Mutational analysis of a nanobody designed against lumazine synthase

The target is 6,7-dimethyl-8-ribityllumazine synthase from Desulfitobacterium hafniense.

Target sequence: MMTYEGKLIAEGLKFGIVAARFNEFITNKLVGGALDALLRHGVAESDIEIAWVPGAFEIPLVAQKMAETKKYDAIICLGAVIRGATPHFDFVSAEVSKGVAHVGLETKLPVVFGVLTTDTIEQAIERAGTKAGNKGFDSAITAIETVNLLKMIQ

Starting nanobody, numbered sequentially along the chain: EVQLVESGGGVVQPGGSLRLSCAASGFTSDFFLWYWYRQAAGIERELIASILLSGYTDYVDSVKGRFTISRDNSENTMYLQMNSLRAEDTGLYYCTAFGEVKPSRIITGIKGYWGQGTLVTVSS

Here is the predicted structure of the unmutated complex.
Amino acid sequence: MMTYEGKLIAEGLKFGIVAARFNEFITNKLVGGALDALLRHGVAESDIEIAWVPGAFEIPLVAQKMAETKKYDAIICLGAVIRGATPHFDFVSAEVSKGVAHVGLETKLPVVFGVLTTDTIEQAIERAGTKAGNKGFDSAITAIETVNLLKMIQ
Amino acid sequence: EVQLVESGGGVVQPGGSLRLSCAASGFTSDFFLWYWYRQAAGIERELIASILLSGYTDYVDSVKGRFTISRDNSENTMYLQMNSLRAEDTGLYYCTAFGEVKPSRIITGIKGYWGQGTLVTVSS
């Protein structure tokens, strides 16, 4: 039986981040976590690029554009969709999650869904700032692992 | 043009305390990520403490419980409170900051900034 495991070794890998400004207080915390994870695992600052979009709904389009440039080994999508703060919460949440998944399959590139979808701002803060709960950090770890996993599957 | 300037280093006896500061200039009040590094003579630079925009902090085991990193966004300054200092804490202490919190519609790279360091000497 053969198993494949992605290592957390990221030197030489290039990452794109798509970050939504809507709820930017939360998104900024997610970006900080993602940058920390990438830099700690050896990613050069020059190999990290960030595209800012107005809201979470614009994430899939920009992620697809970035993936199609072939500049990146993975794309990390960061944002916060909070019920009551984001108009049409259910619609935006569903379209963003489906869109991000579609881009990854279409381009055959890891496109990681790091967008918080919560009922309250307090829930989003909890997942964007604690030692156990920075979704941006965790999404960057997932991106590194998945890139390396795909390289093993030939 | 962001610049980072460390201060607060000096000579102190074992068991003493120092507070290092890292002041940023260049019209930003926030960075996504700040680090403190130290470098003893003949040794590679060591990451010792980090603080995220969220306020989350992390420390290398050798300083945990003795050092406290903090940030004051109103002063564009990061601090390292060093207590119970030991001879092995002697070295040049650097601050670094990554990524100004300045959203843009265009794709940009992140940028890191480094100070020149402040010397800490712990000797009896």

All structures and binding outcomes described here are computed, and none has been checked by experiment.

The first variant, Ser104Phe with Gly112His in CDR3, is predicted to bind more weakly than the starting design, which remains the parent sequence. Ser104 only grazes target Arg21 and Trp52, and Phe104 finds no lasting partner. His112 keeps the backbone hydrogen bond to target Glu45 and adds further bonding and packing there. Elsewhere, contacts form at target Trp52 and lapse at Gly32 and Lys131, a mixed picture that does not explain the decline.

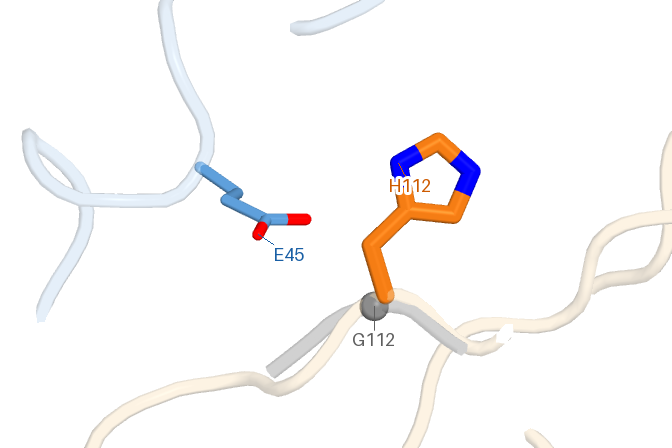
Gly112His beside target Glu45, with the old residue in gray, the new side chain in orange and the target in blue. Throughout, dashed lines are the polar contacts of just the one model drawn; the discussion ignores those that don't recur across predictions.

Phe32Thr with Pro103Trp scores far below the parent sequence. In CDR1, Phe32 lies against target helix residues Asn28, Val31, Gly32 and Leu35 and reaches target Trp52, which Pro103 of CDR3 also touches. The variant cannot be placed reliably. Threonine may be too small to cover this surface, although the bulky tryptophan could also be responsible.

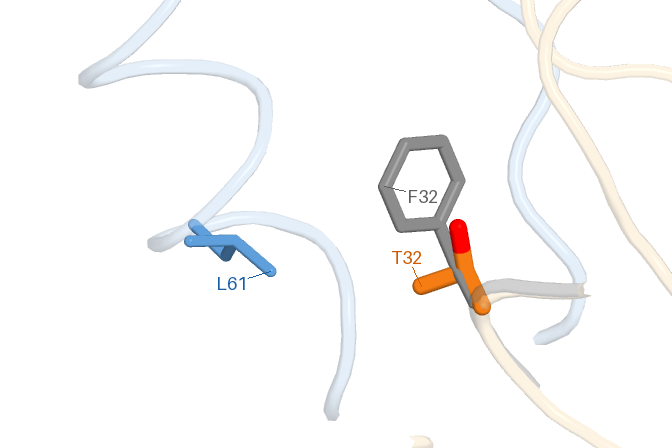
Phe32Thr near target Leu61, with the parent overlaid on the variant's pose.

With Leu53Tyr and Gly109Ile, the modelled interaction gets much weaker. Leu53 of CDR2 rests on target Asn28, while Gly109 of CDR3 skims target strand residues Ile48 and Glu49. Both positions gain bulk, but without a dependable model of the complex their effects cannot be traced.

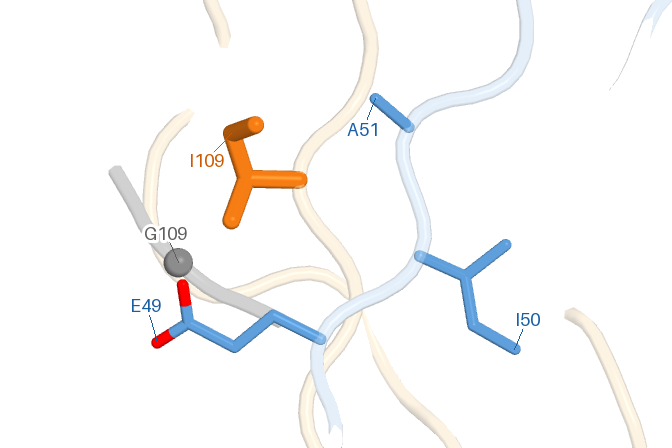
Gly109Ile near target Glu49, Ile50 and Ala51, with the parent overlaid.

The pair Ser50Glu and Lys111Tyr is computed to be highly unfavorable. Ser50 of CDR2 hydrogen-bonds to target Arg40, whereas Lys111 of CDR3 hardly reaches target Glu45. Glutamate might seem a natural partner for arginine, yet no clear binding mode emerges, perhaps because it is too long for the space serine occupies.

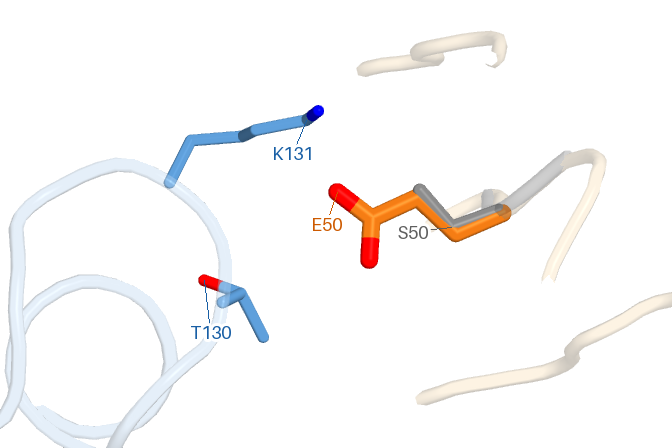
Ser50Glu near target Thr130 and Lys131, with the parent overlaid.

A variant carrying Phe32His and Tyr56Gly is predicted to bind far more weakly, and its placement is uncertain. Histidine offers the target helix a smaller, more polar ring, and glycine removes the CDR2 side chain that leans on target Lys131. This pairing alone cannot separate the two effects.

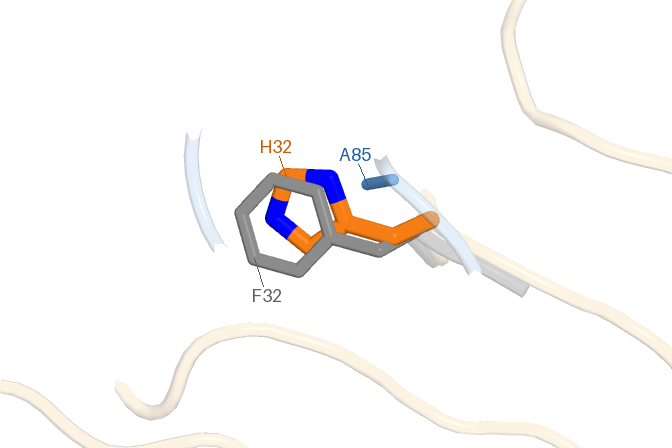
Phe32His near target Ala85, with the parent overlaid.

Combining Tyr35Asp with Gly109Tyr makes the modelled interaction much weaker and leaves the complex poorly defined. Tyr35 of CDR1 hydrogen-bonds to target Asp36, so aspartate plausibly replaces that bond with repulsion between like charges. The tyrosine introduced beside the target strand may also contribute.

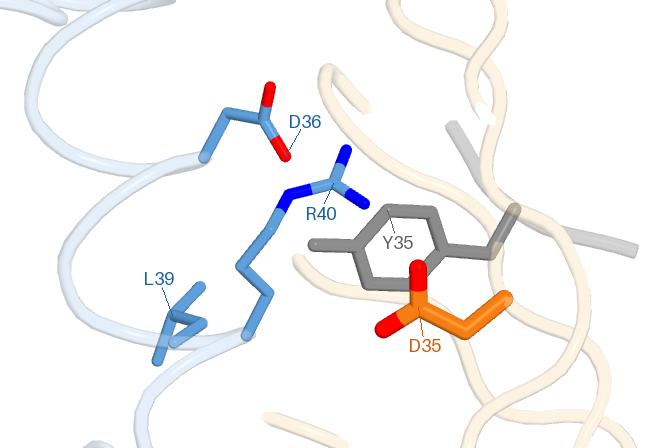
Tyr35Asp with target Asp36, Leu39 and Arg40.

Ile106Gly with Thr108Phe, both in CDR3, scores far above the parent sequence. Position 108 keeps its backbone hydrogen bond to target Ile50, and the new ring settles against target Trp52. Ile106 only brushes target Ile50, so glycine gives up little. Binder Glu100 also gains a hydrogen bond to target Trp52, and binder Arg105 no longer sits near the like-charged target Arg21, although the backbone bond from binder Ile110 to target Ile48 is lost. Aromatic packing is a likely source of the gain, but neither mutation is tested alone. Both are carried forward.

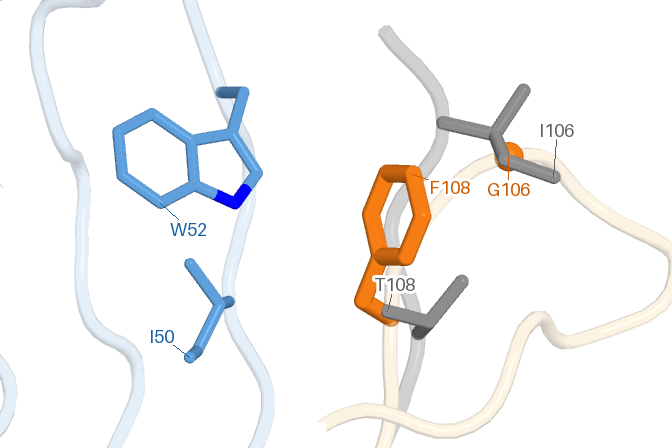
Thr108Phe and Ile106Gly with target Ile50 and Trp52.

On this new parent sequence, Tyr56Gly with Lys111Arg is computed to be strongly unfavorable, with no reliable docking. Tyr56 and Lys111 make only marginal contact with target Gly129 and Glu45, respectively, and arginine preserves the charge. The contacts do not account for so large an effect.

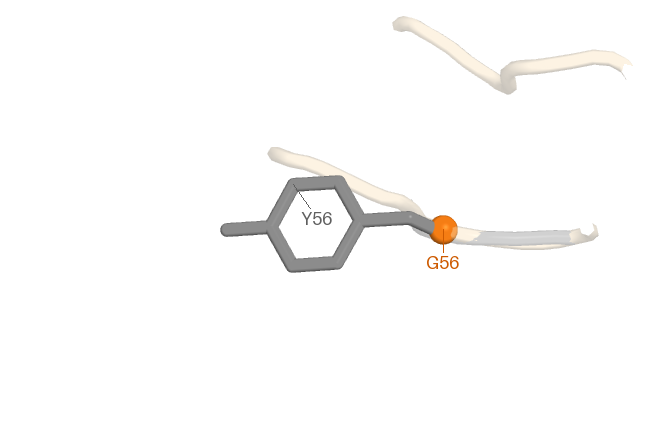
Tyr56Gly, with the parent overlaid on the variant's pose.

The modelled interaction gets far weaker with Phe32Lys and Gly109Phe, and the binder finds no settled position. Lysine puts a flexible, charged chain where a ring covers target Val31, Gly32 and Leu35, probably a poor match for that nonpolar patch. Phenylalanine replaces a glycine that just reaches target Ile48, with unknown effect.

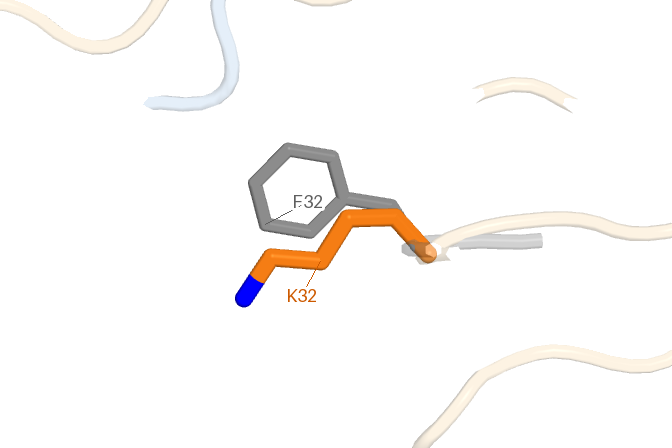
Phe32Lys, with the parent overlaid on the variant's pose.

Tyr35Glu with Ser54Leu is predicted to bind much more weakly and yields no trustworthy complex. An acid again replaces the hydrogen-bonding partner of target Asp36. In CDR2, Ser54 fits against target Lys29 and bonds to the backbone of target Gly129, which a leucine side chain cannot do. Either loss could matter.

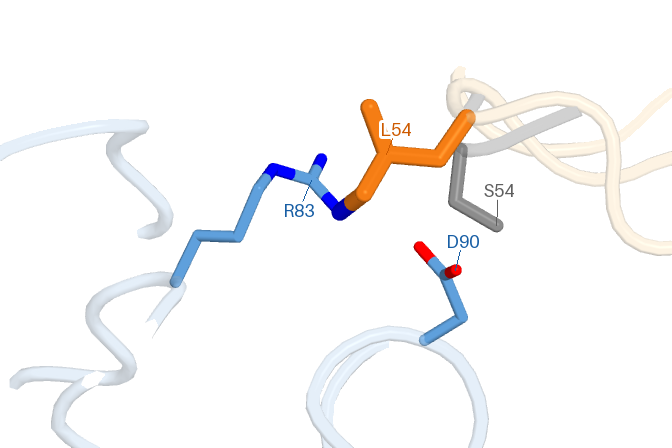
Ser54Leu near target Arg83 and Asp90, with the parent overlaid.

Together, Leu33Ala, Asp58Ser, Phe98Tyr and Phe108Ser score far below the parent sequence, and the binding mode is unresolved. The mutations shorten Leu33, which covers target Leu35, Asp36 and Leu39, remove the charge that pairs with target Arg40, add a hydroxyl to the ring on target Leu39, and take away the ring on target Trp52. Several supports probably fail at once.

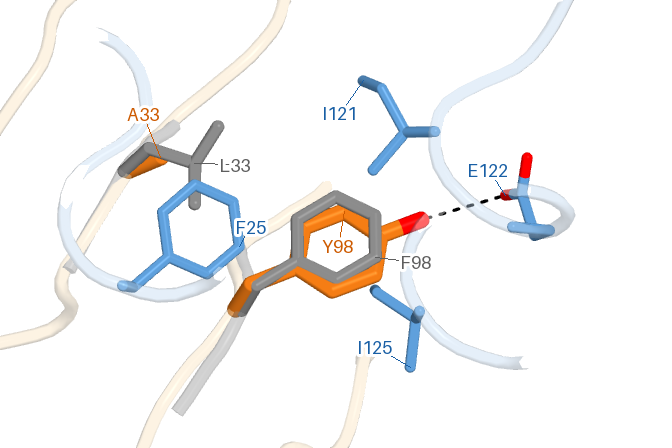
Phe98Tyr and Leu33Ala near target Phe25, Ile121, Glu122 and Ile125, with the parent overlaid.

Leu33Tyr with Leu52Lys is computed to be very unfavorable. These leucines, from CDR1 and CDR2, both sit against the target helix around Asp36. Although lysine could in principle pair with that acid, no convincing complex forms, suggesting that the fit of one or both leucines is hard to replace.

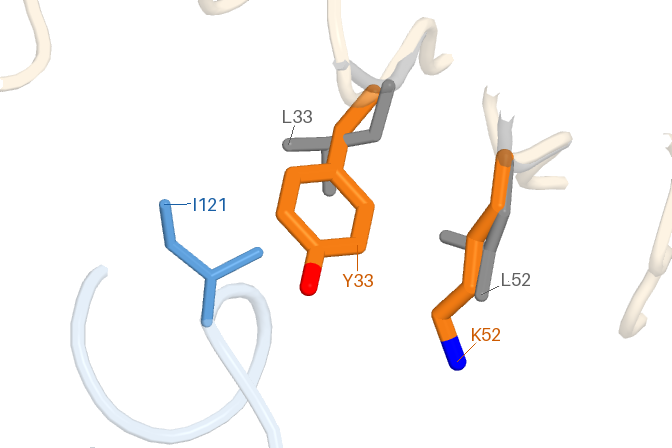
Leu33Tyr and Leu52Lys near target Ile121, with the parent overlaid.

For Leu33Val with Tyr56Gly, predicted binding is much weaker, though the binder stays at its site. Valine still touches target Asp36 but no longer reaches Leu35 or Leu39, while position 56 remains peripheral. Binder Ile110 also slips off target Ile48, and new CDR2 contacts do not compensate. Lost hydrophobic packing is the likeliest explanation.

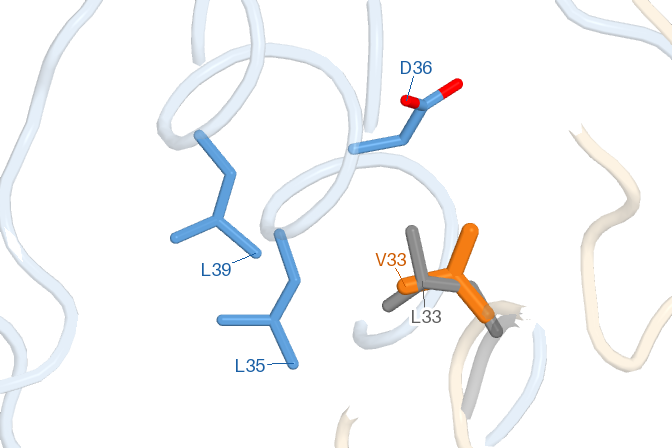
Leu33Val with target Leu35, Asp36 and Leu39.

Introducing Ser54Tyr and Ile110Tyr greatly weakens the modelled interaction and leaves the binder's position in doubt. Ser54 lies close against target Lys29 and Gly129, and Ile110 of CDR3 nestles among target Leu35, Ile48 and Ile50, where helix meets strand. Either site may lack room for tyrosine.

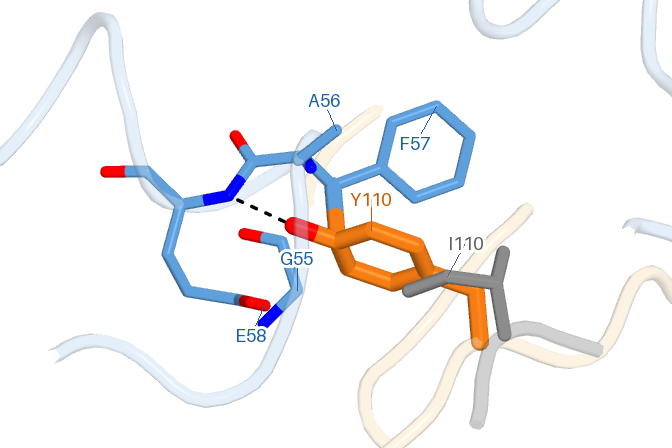
Ile110Tyr near target Gly55, Ala56, Phe57 and Glu58, with the parent overlaid.

The variant with Phe32Tyr and Gly109Arg is predicted to bind more tightly. Tyr32 preserves the ring's contacts with target Asn28, Val31, Gly32 and Leu35. Where glycine offered almost nothing, Arg109 forms a salt bridge with target Glu49 and a hydrogen bond to the backbone of target Ser46. These additions probably drive the gain, although the mutations are not separated, and they show that position 109 can hold a large residue. Both enter the parent sequence.

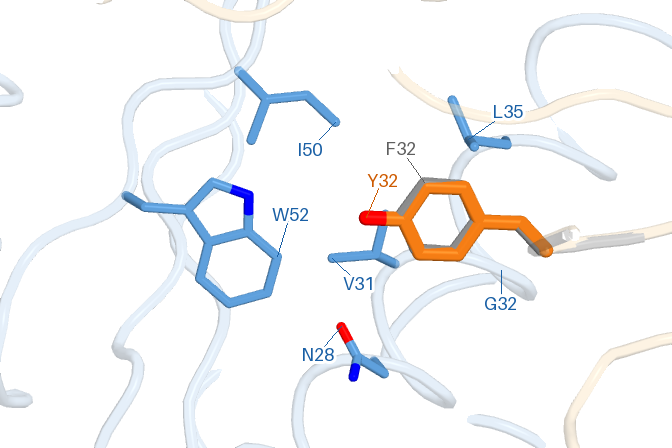
Phe32Tyr with target Asn28, Val31, Gly32, Leu35, Ile50 and Trp52.

The set Tyr56Gly, Phe98His, Ile107Leu and Lys111Ala is computed to be favorable, and all four are retained. In CDR3, His98 stays on target Leu39 and turns simple packing against target Glu45 into a hydrogen bond, which may suit this partly polar site. Leu107 covers target Glu49 and Ala51 as isoleucine did, while positions 56 and 111 have little contact to lose. Binder Tyr35 takes over from Leu33 against target Leu39, and binder Gly112 loses its bond to target Glu45. Tyr56Gly is evidently tolerated here, so its earlier poor showings may reflect the accompanying mutations or the background.

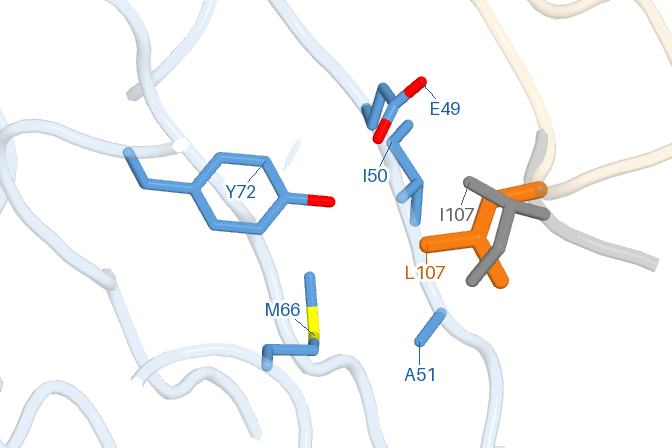
Ile107Leu with target Glu49, Ile50, Ala51, Met66 and Tyr72.

With Tyr32Met, Ser50Tyr, Glu100Tyr and Gly112His, the design scores far below the parent sequence and cannot be docked with any certainty. It gives up the ring on the target helix and replaces the hydrogen-bonding partners of target Arg40 and Trp52 with bulky tyrosines. Gly112 has only glancing contact with target Glu45. No single mutation can be blamed.

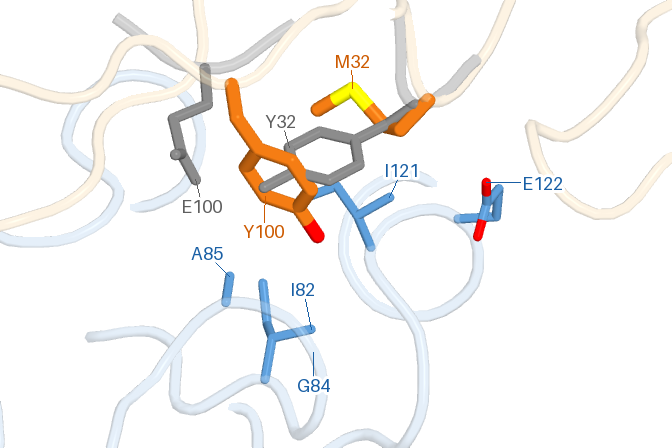
Tyr32Met and Glu100Tyr near target Ile82, Gly84, Ala85, Ile121 and Glu122, with the parent overlaid.

Asp30Pro with Glu100Ala leaves predicted binding essentially unchanged, and neither is kept. Position 30 in CDR1 has no persistent target contact in either form. Alanine loses the hydrogen bond and packing of Glu100 with target Trp52, while binder Ile110 regains its backbone bond to target Ile48. The Glu100 contact therefore appears dispensable, or at least easily offset.

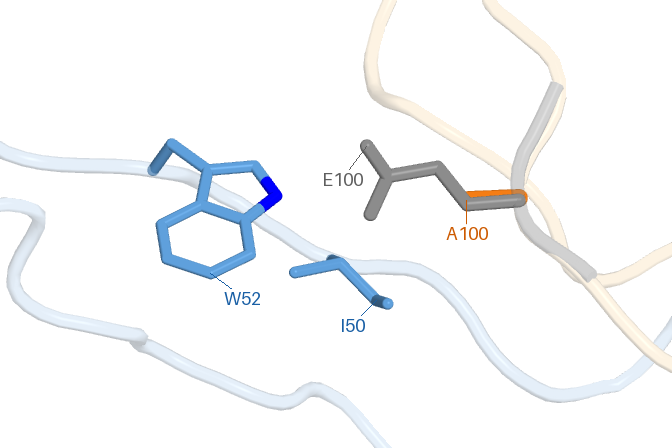
Glu100Ala with target Ile50 and Trp52.

His98Tyr, Glu100Ala, Ser104Gly and Ile110Val together make the modelled interaction much weaker. Tyr98 touches target Leu39 and Glu45 but lacks the hydrogen bond of histidine, Ala100 again lets go of target Trp52, and position 104 stays out of contact. Val110 meets the same target residues as isoleucine, perhaps less snugly. Binder Arg109 also loses its bonds to target Glu49 and Ser46. Since Glu100Ala is tolerated in the preceding variant, the polar losses at positions 98 and 109 and the smaller residue at 110 are more plausible causes.

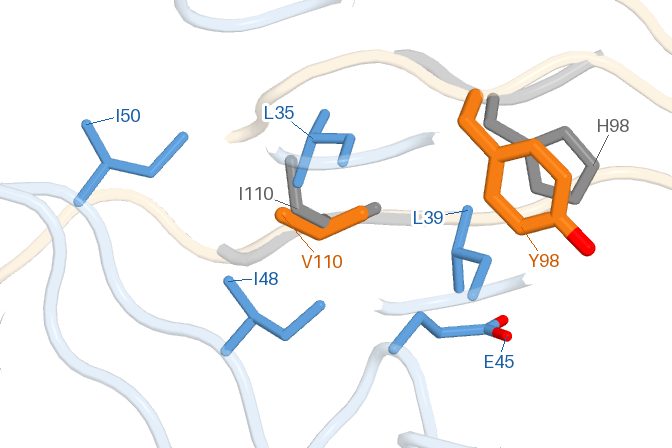
Ile110Val and His98Tyr with target Leu35, Leu39, Glu45, Ile48 and Ile50.

The best design overall carries Phe32Tyr, Tyr56Gly, Phe98His, Ile106Gly, Ile107Leu, Thr108Phe, Gly109Arg and Lys111Ala. Its interface is modelled with confidence, and it is predicted to bind far more tightly than the starting nanobody.

Final sequence: EVQLVESGGGVVQPGGSLRLSCAASGFTSDFYLWYWYRQAAGIERELIASILLSGGTDYVDSVKGRFTISRDNSENTMYLQMNSLRAEDTGLYYCTAHGEVKPSRGLFRIAGYWGQGTLVTVSS

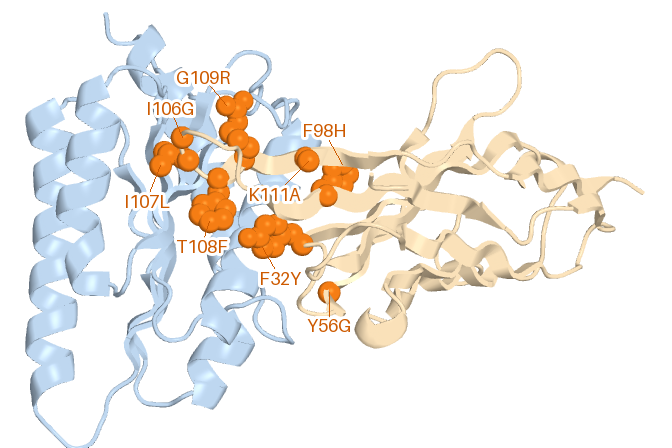
The final complex, with the target in pale blue, the binder in pale orange and side chains that differ from the start as orange spheres.

The predictions favor a binder that covers both the target helix from Asn28 to Arg40 and the neighboring strand from Ile48 to Trp52. Against the helix, they favor phenylalanine or tyrosine at binder position 32, leucines at 33 and 52, Tyr35 bonded to target Asp36, and Ser50 and Asp58 engaging target Arg40, with a small serine at 54. Along the strand and the loop before it, they favor an aromatic residue at binder position 108 that pairs backbones with target Ile50 and covers Trp52, an aliphatic residue at 107, isoleucine at 110, and Arg109 and His98 as partners for target Glu49 and Glu45. Binder positions 56, 106 and 111 can do without large side chains.

The predictions argue against losing the six-membered ring at binder position 32, resizing Leu33 or Ile110, placing acids at 35 or 50, and adding bulk at 50 or 54. Because every variant combines mutations, each of these preferences is an inference from the pattern of outcomes and contacts.